Reading substitutions in an antibody against a Micrococcales M23 protein

A histidine on one strand of the target sits where the heavy and light chains of an antibody can both reach it. The target is a peptidase M23 domain-containing protein from Micrococcales, and the binder is an antibody Fv. Every structure and binding effect described here is predicted by computation, not measured.

Target sequence: MRIPVRRLAAIAAAAALWAWPVAAPHPIARPYLAPAGPYGPGHRGIDIRAPAGAEVRAPADGVVHFAGVVVDRPVLSIDHGGGVLSSYEPVVTTLAEGDVVRRGQVIGTLAAGHCTAGTCLHFGVRVDGRYVSPLLFLGGQPRAVLLPP

Starting design: VH: DVQLQESGPSLVKPSQTLSLTCSVTGDSKTSKNLSWIRKFPGNRLEYMGYVFYNGQTYYNPSLKSRISITRDTSKNQYYLDLNSVTTEDTATYYCANYDLDYWGQGTLVTVSA VL: DIVLTQSPATLSVTPGNSVSLSCRASQSIEIELHWYQQKSHESPRLLIKYAFQRVSGIPSRFSGSGSGTDFTLSINSVETEDFGMYFCQQDFSGPRTFGGGTKLEIK

Structure prediction before any mutation:
């Protein structure tokens, strides 16, 4: 399933820049890597370095889509409207599905266990069910947006 | 402890606009984000779209520009408008919260000349 | 759109026996698959969310399993109140979609 160029560009252009979900400094330990196909290898978000226990904040207004444990890690996801969802792991939260969140609101705290050295937040963004680079929303991505046919 | 109730006409003529209201009572925390769903004859369910507390919407592409979902926060009411209906829009229409765990009773709308 | 294919279309069962209902997605939806029951003249009732999480108040004879593309709703020792339609629904990709349903009926 492919996302048209106009839809990706319109989503990025219409939204205000998202806030980073962790406080600066927030170096990227592992960048986004688009998979070759729906089941191919890749990295479906960015891994952001932050201390264990760091506050994780909503990058934009939204509604909690999922809050719970997937396999062995706490996962949180937020629906921002228009088919745009963000995801956060490993994040311990008291929020529940359907809860309202505002840009900048603390949505949980970062748990250990994602990166082999130190702690990281895995931060993902889906548009219409396809993972895209979160930097498209945070403002750190060059204009090289993936162009579907 | 949330209650959702659909209301509106049960019969609409082709080419007209189908307009429904969802009235929400009870705990407003879970009812700030509202979906519309319809069930066709033959038990096929279709998700139509949602409106969020902040006015953001999502519409099923199959409905394109025919659909509008709006809200009146002062009345705790949510509205569905579906333009240019045909007999294929005959269905039972439900409102539900974002998580789809609280549903209204549904209202049958027949589109017929 | 993600197509959810439910099978069988109709399942006849004697109360007390156990059944399994299948839902297959046209692409991976991870665990974002939910199960609903709808009895005649009632609204859909959420049974299982996120493949396996039974909703509060749902009897323990209902359970869900699966991930990716293949999902199962199991009803252990079917009771007479369980007869009706069962739908799966995904919210991994917009638009949200429903399966075509399985009718559970008395044998």
């Amino acid at each position: 399933m492919r996302i048209p160029v106009r839809r990706l560009a319109a989503i990025a252009a219409a939204a205000a820049l998202w806030a980073w979900p962790v406080a600066a400094p927030h170096p990227i330990a592992r960048p986004y890597l688009a998979p070759a196909g729906p089941y191919g290898p890749g990295h479906r978000g960015i891994d952001i370095r932050a201390p264990a226990g760091a506050e994780v904040r909503a990058p934009a207004d939204g509604v909690v889509h999922f809050a719970g444990v997937v396999v062995d890690r706490p996962v949180l996801s937020i629906d921002h409207g228009g088919g745009v969802l963000s995801s956060y792991e490993p994040v311990v939260t008291t929020l529940a599905e359907g809860d309202v969140v505002r840009r900048g609101q603390v949505i949980g705290t970062l748990a250990a266990g994602h990166c082999t050295a130190g702690t990281c937040l895995h931060f993902g963004v889906r548009v219409d069910g396809r993972y895209v680079s979160p930097l498209l929303f945070l403002g750190g991505q060059p204009r090289a947006v993936l162009l579907p046919p | 402890d949330v209650q959702l109730q659909e209301s509106g006409p049960s019969l609409v003529k082709p080419s007209q606009t189908l307009s429904l209201t969802c009235s929400v009572t009870g705990d407003s925390k879970t009812s700030k984000n509202l979906s519309w769903i319809r069930k066709f004859p033959g038990n096929r369910l279709e998700y139509m779209g949602y409106v969020f507390y902040n006015g953001q919407t999502y519409y099923n592409p199959s409905l394109k520009s025919r659909i509008s979902i709006t809200r009146d926060t002062s009345k705790n009411q949510y509205y569905l408008d579906l333009n240019s209906v045909t007999t294929e829009d005959t269905a039972t229409y439900y409102c539900a919260n974002y998580d789809l765990d609280y549903w209204g009773q549904g209202t049958l709308v027949t589109v017929s000349a | 759109d993600i197509v959810l294919t439910q099978s069988p279309a109709t399942l006849s069962v004697t109360p007390g026996n156990s059944v399994s209902l299948s839902c297959r997605a046209s692409q991976s939806i991870e665990i974002e698959l939910h199960w609903y029951q709808q009895k005649s003249h009632e609204s859909p009732r959420l049974l299982i969310k996120y493949a396996f999480q039974r909703v509060s108040g749902i009897p323990s004879r209902f359970s869900g399993s699966g991930s990716g593309t293949d999902f199962t709703l199991s009803i252990n020792s079917v009771e007479t109140e369980d007869f009706g339609m069962y739908f799966c629904q995904q919210d991994f990709s917009g638009p949200r979609t429903f399966g075509g349903g399985t009718k559970l009926e008395i044998k």

Numbering runs sequentially along each chain. Binder residues are marked heavy or light, and the rest belong to the target. The histidine is His65. On one side of it, the heavy chain sets aromatic rings against Val63, Asp79 and the glycines from Gly81 to Gly83. On the other, the light chain reaches Phe66, Val70, Arg126 and Tyr131. Each round starts from the best design so far, the template, and is judged against it.

Round 1 introduces heavy p.Asn33Tyr, p.Tyr50Ser and p.Tyr98Asn, and the target is predicted to find this a far looser partner. In the template, heavy Asn33 rests on Val63, while both tyrosines lie against Asp79 and hydrogen-bond to it. The variant cannot be placed reliably. Shortening both tyrosines plausibly leaves the aspartate uncovered, but the three effects cannot be separated.

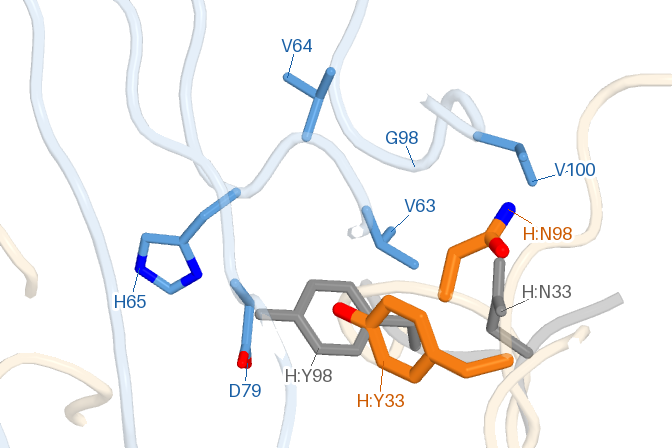
Heavy p.Tyr98Asn and p.Asn33Tyr are laid onto the template's pose near Val63, His65 and Asp79, with old side chains gray, new ones orange and target residues blue. In every panel, a dashed line is a polar contact in that particular model; the text goes by what most predictions agree on, which may be fewer bonds.

Round 2 tries heavy p.Tyr50Glu with light p.Ile31Val and p.Ser93Tyr: predicted to be far looser than the template. The original residues contact Asp79 and Gly81, Val70, and the Asp128 backbone, respectively. No trustworthy complex emerges for their replacements. A glutamate facing Asp79 could turn a hydrogen bond into charge repulsion, although either light substitution may also contribute.

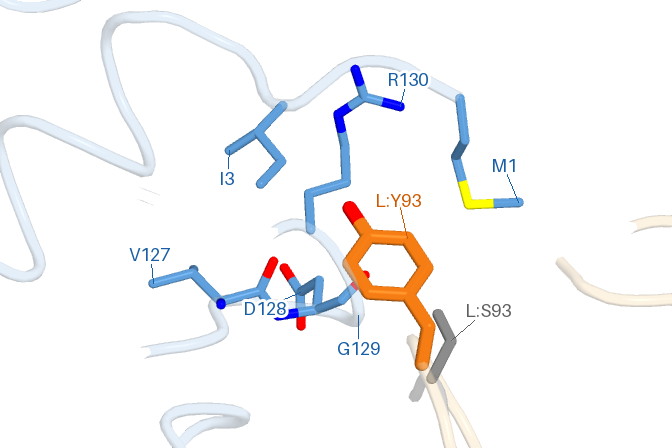
Light p.Ser93Tyr is laid onto the template's pose beside Asp128, Gly129 and Arg130.

After heavy p.Tyr50Ile with light p.Ser28Thr and p.Ser93His in round 3, the binder is expected to bind much more loosely. Light Ser28 originally touches Tyr39 and bonds to it through its own backbone. The new contacts are uncertain, but isoleucine cannot supply the tyrosine's hydrogen bond to Asp79. Heavy Tyr50 is replaced in all three rounds so far, which suggests its importance without isolating it.

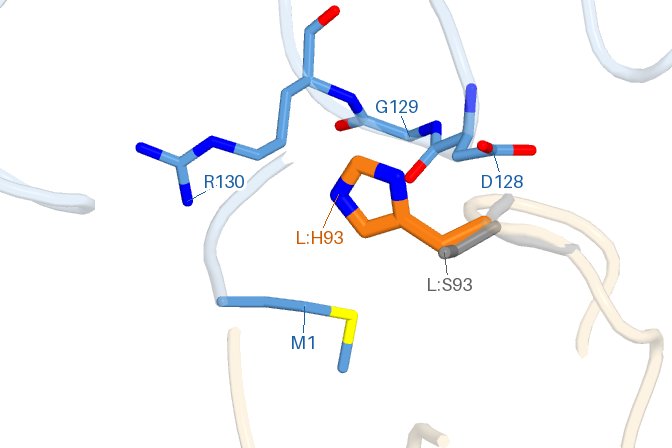
Light p.Ser93His is superimposed on the template near Met1, Asp128 and Gly129.

With light p.Ser93Ala in round 4, the target gains a tighter partner in the prediction. This CDR-L3 serine hydrogen-bonds to the Asp128 backbone, whereas alanine only grazes Asp128 and Gly129. The contacts do not explain the gain, though a surface hydrogen bond can be worth little when water offers an equivalent. The alanine joins the template.

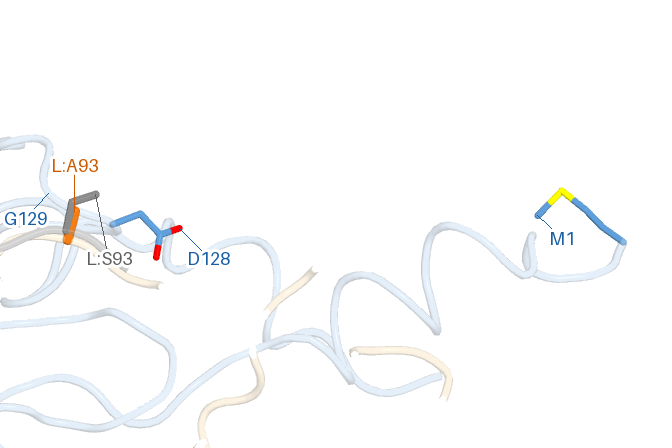
Light p.Ser93Ala is shown with Met1, Asp128 and Gly129.

Round 5 brings heavy p.Tyr98Arg: modelled as looser than the template. Arginine at this CDR-H3 position still touches Val63 and bonds to His65, and it forms a salt bridge with Asp79. Elsewhere, however, heavy Asn33 leaves Val63, heavy Tyr50 loses its bond to Asp79, and heavy Thr57 loses its backbone bond to Gly82. An attractive charge pair apparently fails to repay the disturbance around it.

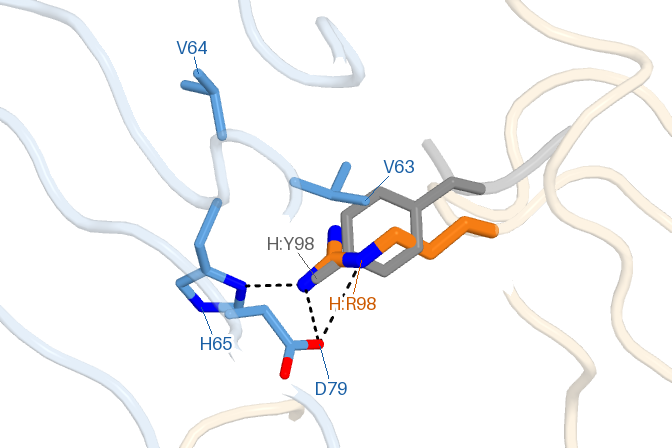
Heavy p.Tyr98Arg is shown with Val63, His65 and Asp79.

After heavy p.Asn33Trp and p.Tyr53Gln with light p.Tyr50Trp in round 6, predicted binding is weaker. Both tryptophans add contacts, the heavy one with Asp79 and the light one with Glu97. Glutamine keeps only Val100, giving up the tyrosine's packing against Val63 and Arg102 and its bonds to the Gly62 and Val101 backbones. Heavy Tyr50 also trades its Asp79 bond for one to the Gly82 backbone. The losses seem to outweigh the gains, though no single substitution can be blamed.

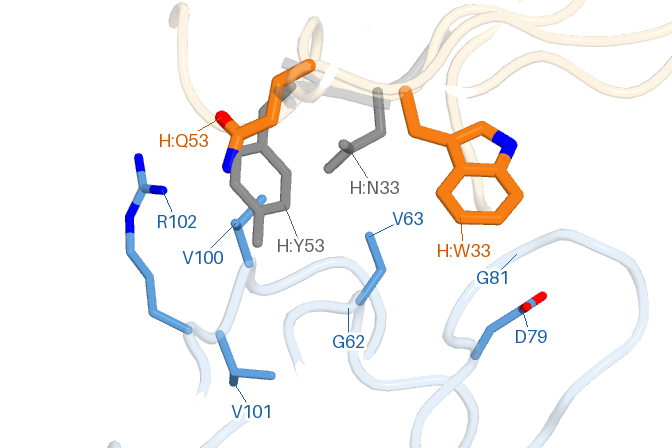
Heavy p.Tyr53Gln and p.Asn33Trp are shown with Gly62, Val63, Asp79 and Val100.

If heavy p.Phe52Tyr and p.Asn54Ala are combined with light p.Tyr50Leu, as in round 7, the expected result is a far looser partner. In the template, heavy Phe52 covers Val63, Asp79 and Gly81, heavy Asn54 brushes Asp61, and light Tyr50 lies on Phe66 while bonding to the His65 backbone. Without a dependable model of the variant, it is unclear which change matters.

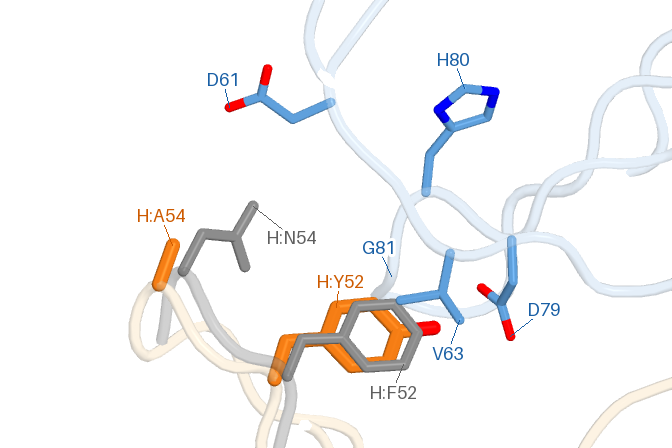
Heavy p.Phe52Tyr and p.Asn54Ala are laid onto the template's pose near Asp61, Val63 and Asp79.

Round 8 tests heavy p.Tyr53Arg and p.Tyr98Phe with light p.Gly94Asn: computed to be far looser than the template. The binding geometry is unresolved, so only the old contacts offer clues. Phenylalanine lacks the hydroxyl that heavy Tyr98 offers to His65 and Asp79, arginine brings positive charge toward Arg102, and asparagine adds bulk where glycine skims Asp128. Any of these could contribute.

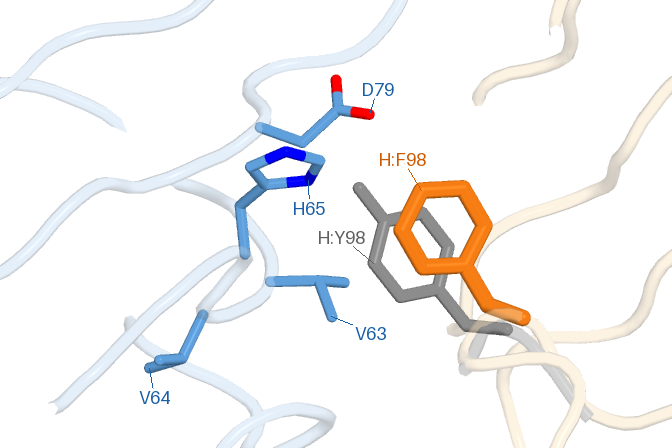
Heavy p.Tyr98Phe is superimposed on the template beside Val63, His65 and Asp79.

After heavy p.Asn33Ser in round 9, the binder is predicted to hold more loosely. The CDR-H1 asparagine rests against Val63, while serine makes no lasting contact with the target. Both are polar, so the likely difference is reach: serine appears too short to meet the valine.

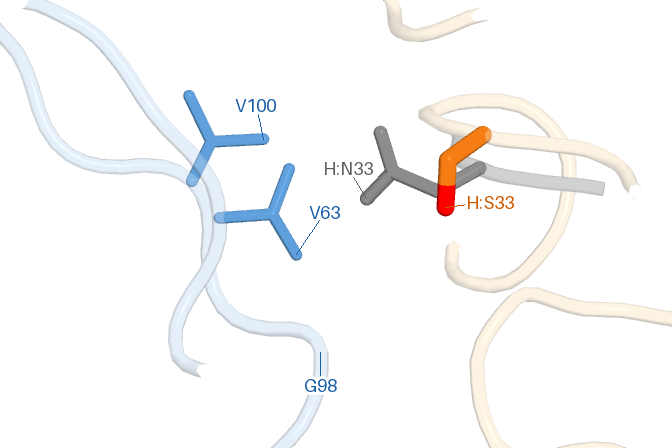
Heavy p.Asn33Ser is shown with Val63, Gly98 and Val100.

Building in heavy p.Tyr53Asp in round 10 gives the target a far looser partner in the model. The tyrosine spreads across Val63, Val100 and Arg102 and bonds to the backbone nearby, while the aspartate variant finds no convincing position. A short, charged side chain is probably a poor cover for two hydrophobic valines.

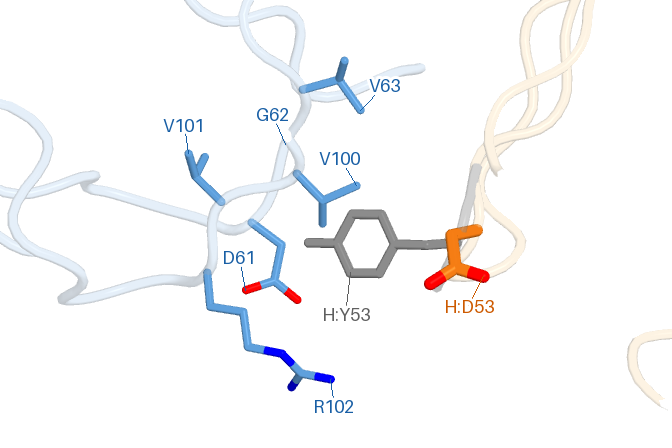
Heavy p.Tyr53Asp is shown with Gly62, Val63, Val100, Val101 and Arg102.

Round 11 takes heavy p.Phe52Tyr alone: predicted to be far looser than the template. Phenylalanine lies against Val63, Asp79 and Gly81, and adding just a hydroxyl leaves no reliable complex. Perhaps there is no room for the oxygen, or it is buried without a suitable partner. This substitution could by itself account for round 7, although that does not clear its companions.

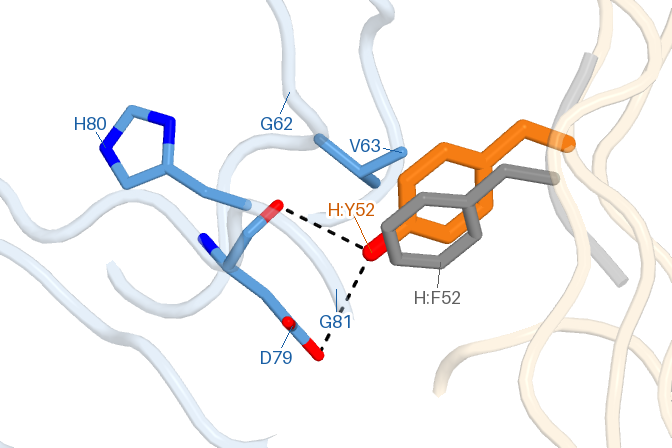
Heavy p.Phe52Tyr is shown with Val63, Asp79, His80 and Gly81.

After light p.Ile31Phe in round 12, the binder is expected to bind more tightly. In the template, this CDR-L1 isoleucine hardly reaches Val70, whereas phenylalanine settles against it. The longer hydrophobic side chain probably closes a gap. Heavy Lys29 also gains a salt bridge with the target's Asp99, so the benefit may not be wholly local. The template now carries light Phe31 and light Ala93.

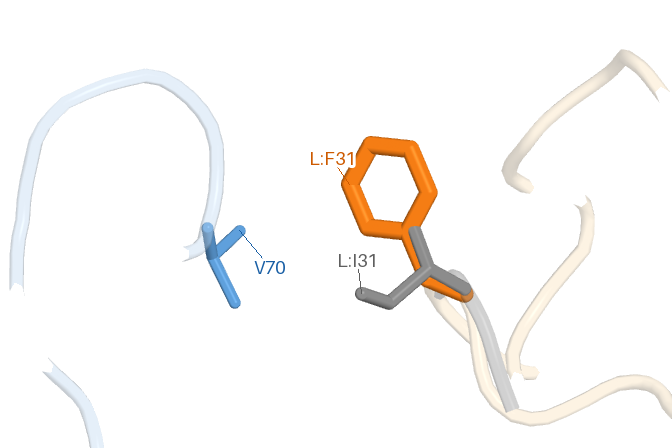
Light p.Ile31Phe is shown with Val70.

When heavy p.Phe52Leu is introduced in round 13, the target is predicted to meet a much looser partner. Leucine keeps Val63 but loses Asp79 and Gly81. Heavy Tyr53 also slips off Val63, heavy Tyr58 off Gly82, and heavy Lys29 stops packing against the target's Asp99. Together with round 11, this suggests that the site suits a flat, unsubstituted ring, and that hydrophobicity alone is insufficient.

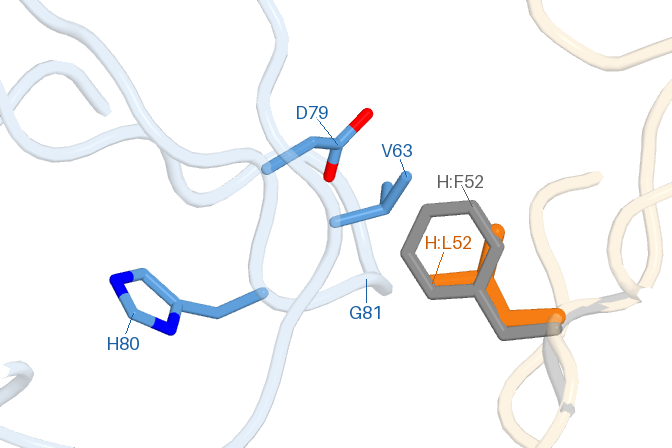
Heavy p.Phe52Leu is shown with Val63, Asp79, His80 and Gly81.

Round 14 combines heavy p.Phe52Tyr and p.Thr57Asn with light p.Phe92Asp: modelled as far looser than the template. Heavy Thr57 normally pairs backbone to backbone with Gly82, and light Phe92 lies against Arg126 and Gly129. The variant's placement is too uncertain to reveal new contacts. Since heavy p.Phe52Tyr is already costly alone, little can be learned about the other two.

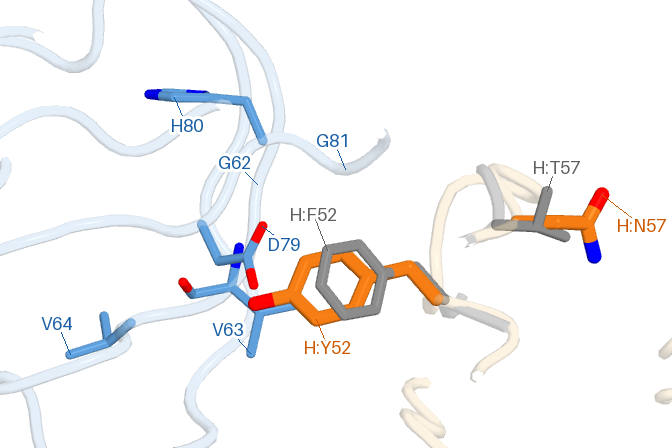
Heavy p.Phe52Tyr and p.Thr57Asn are laid onto the template's pose near Val63, Asp79 and Gly81.

After heavy p.Tyr98Ile in round 15, computed binding is far weaker. The tyrosine touches Val63 and hydrogen-bonds to both His65 and Asp79, but the isoleucine variant yields no credible arrangement. Its short, branched side chain cannot make those bonds. Arginine, which keeps polar links to both residues, costs less, so reach and hydrogen bonding probably both matter here.

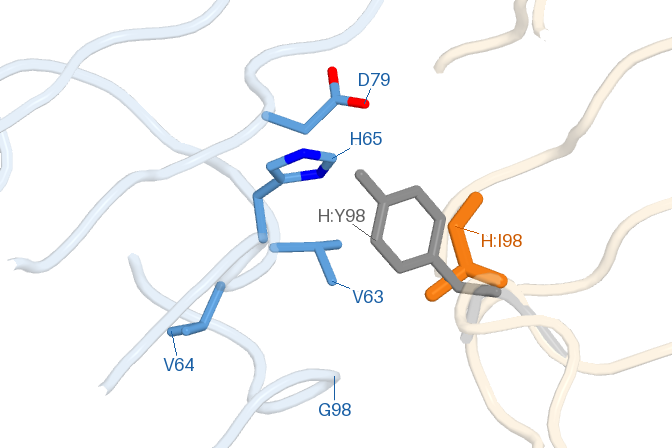
Heavy p.Tyr98Ile is superimposed on the template beside Val63, His65 and Asp79.

With heavy p.Asp99Asn and light p.Asp91Ser and p.Pro95Asn in round 16, the target is expected to find a tighter partner. Heavy Asn99 keeps the aspartate's contact with Glu97 and adds a hydrogen bond to its backbone. Light Ser91 retains a backbone bond to His65 but no longer packs against it, and light position 95 has no stable target contact before or after. Light Gln27 gains a bond to the Gly129 backbone. Removing negative charge near Glu97 may ease repulsion, but the credit cannot be divided. All three substitutions are kept.

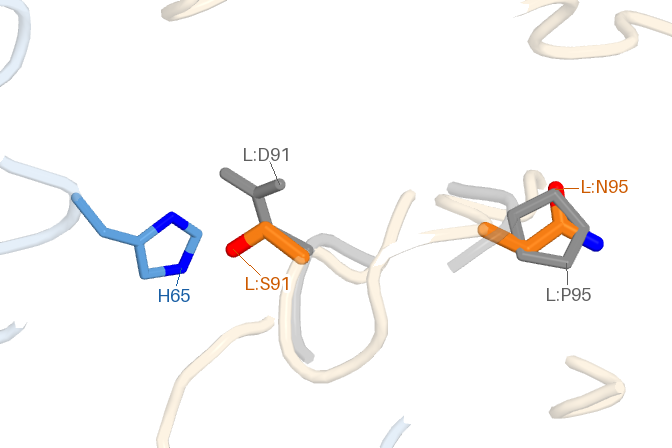
Light p.Asp91Ser and p.Pro95Asn are shown with His65.

The best design overall carries heavy p.Asp99Asn and light p.Ile31Phe, p.Asp91Ser, p.Ser93Ala and p.Pro95Asn. It is predicted to bind far more tightly than the starting design, and its interface is modelled with confidence.

Final design: VH: DVQLQESGPSLVKPSQTLSLTCSVTGDSKTSKNLSWIRKFPGNRLEYMGYVFYNGQTYYNPSLKSRISITRDTSKNQYYLDLNSVTTEDTATYYCANYNLDYWGQGTLVTVSA VL: DIVLTQSPATLSVTPGNSVSLSCRASQSIEFELHWYQQKSHESPRLLIKYAFQRVSGIPSRFSGSGSGTDFTLSINSVETEDFGMYFCQQSFAGNRTFGGGTKLEIK

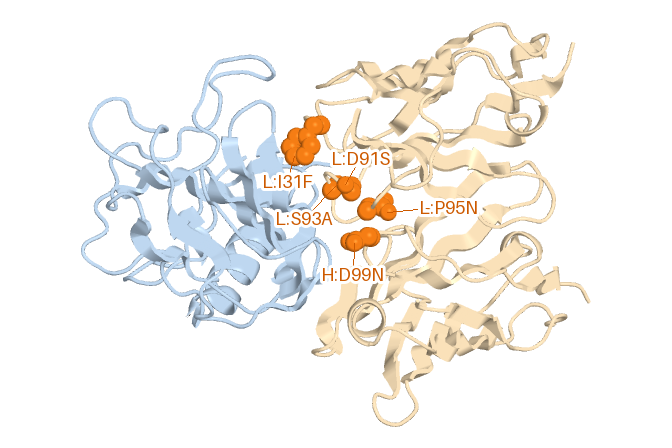
The whole final complex shows the target in pale blue and the binder in pale orange, with side chains that differ from the start as orange spheres.

For this target, the predictions favor an intact aromatic core on the heavy chain around Val63, His65 and Asp79. Heavy position 52 calls for phenylalanine, and heavy positions 53 and 98 for tyrosines that both pack and hydrogen-bond. Heavy Tyr50 appears to belong with them, although it is only ever changed alongside other residues. At heavy position 33, asparagine reaches Val63 where serine does not. The changes to avoid are swapping these rings for aliphatic or charged side chains, and adding a hydroxyl to heavy Phe52.

Around that core, the predictions favor a large hydrophobic ring at light position 31 against Val70 and a small alanine at light position 93. As a group, they also favor neutral polar residues at heavy position 99 and light positions 91 and 95. The salt bridges from light Glu32 to Arg126 and light Lys49 to Glu97 persist, though their value is untested. A new contact is most promising when it leaves the core's existing contacts in place.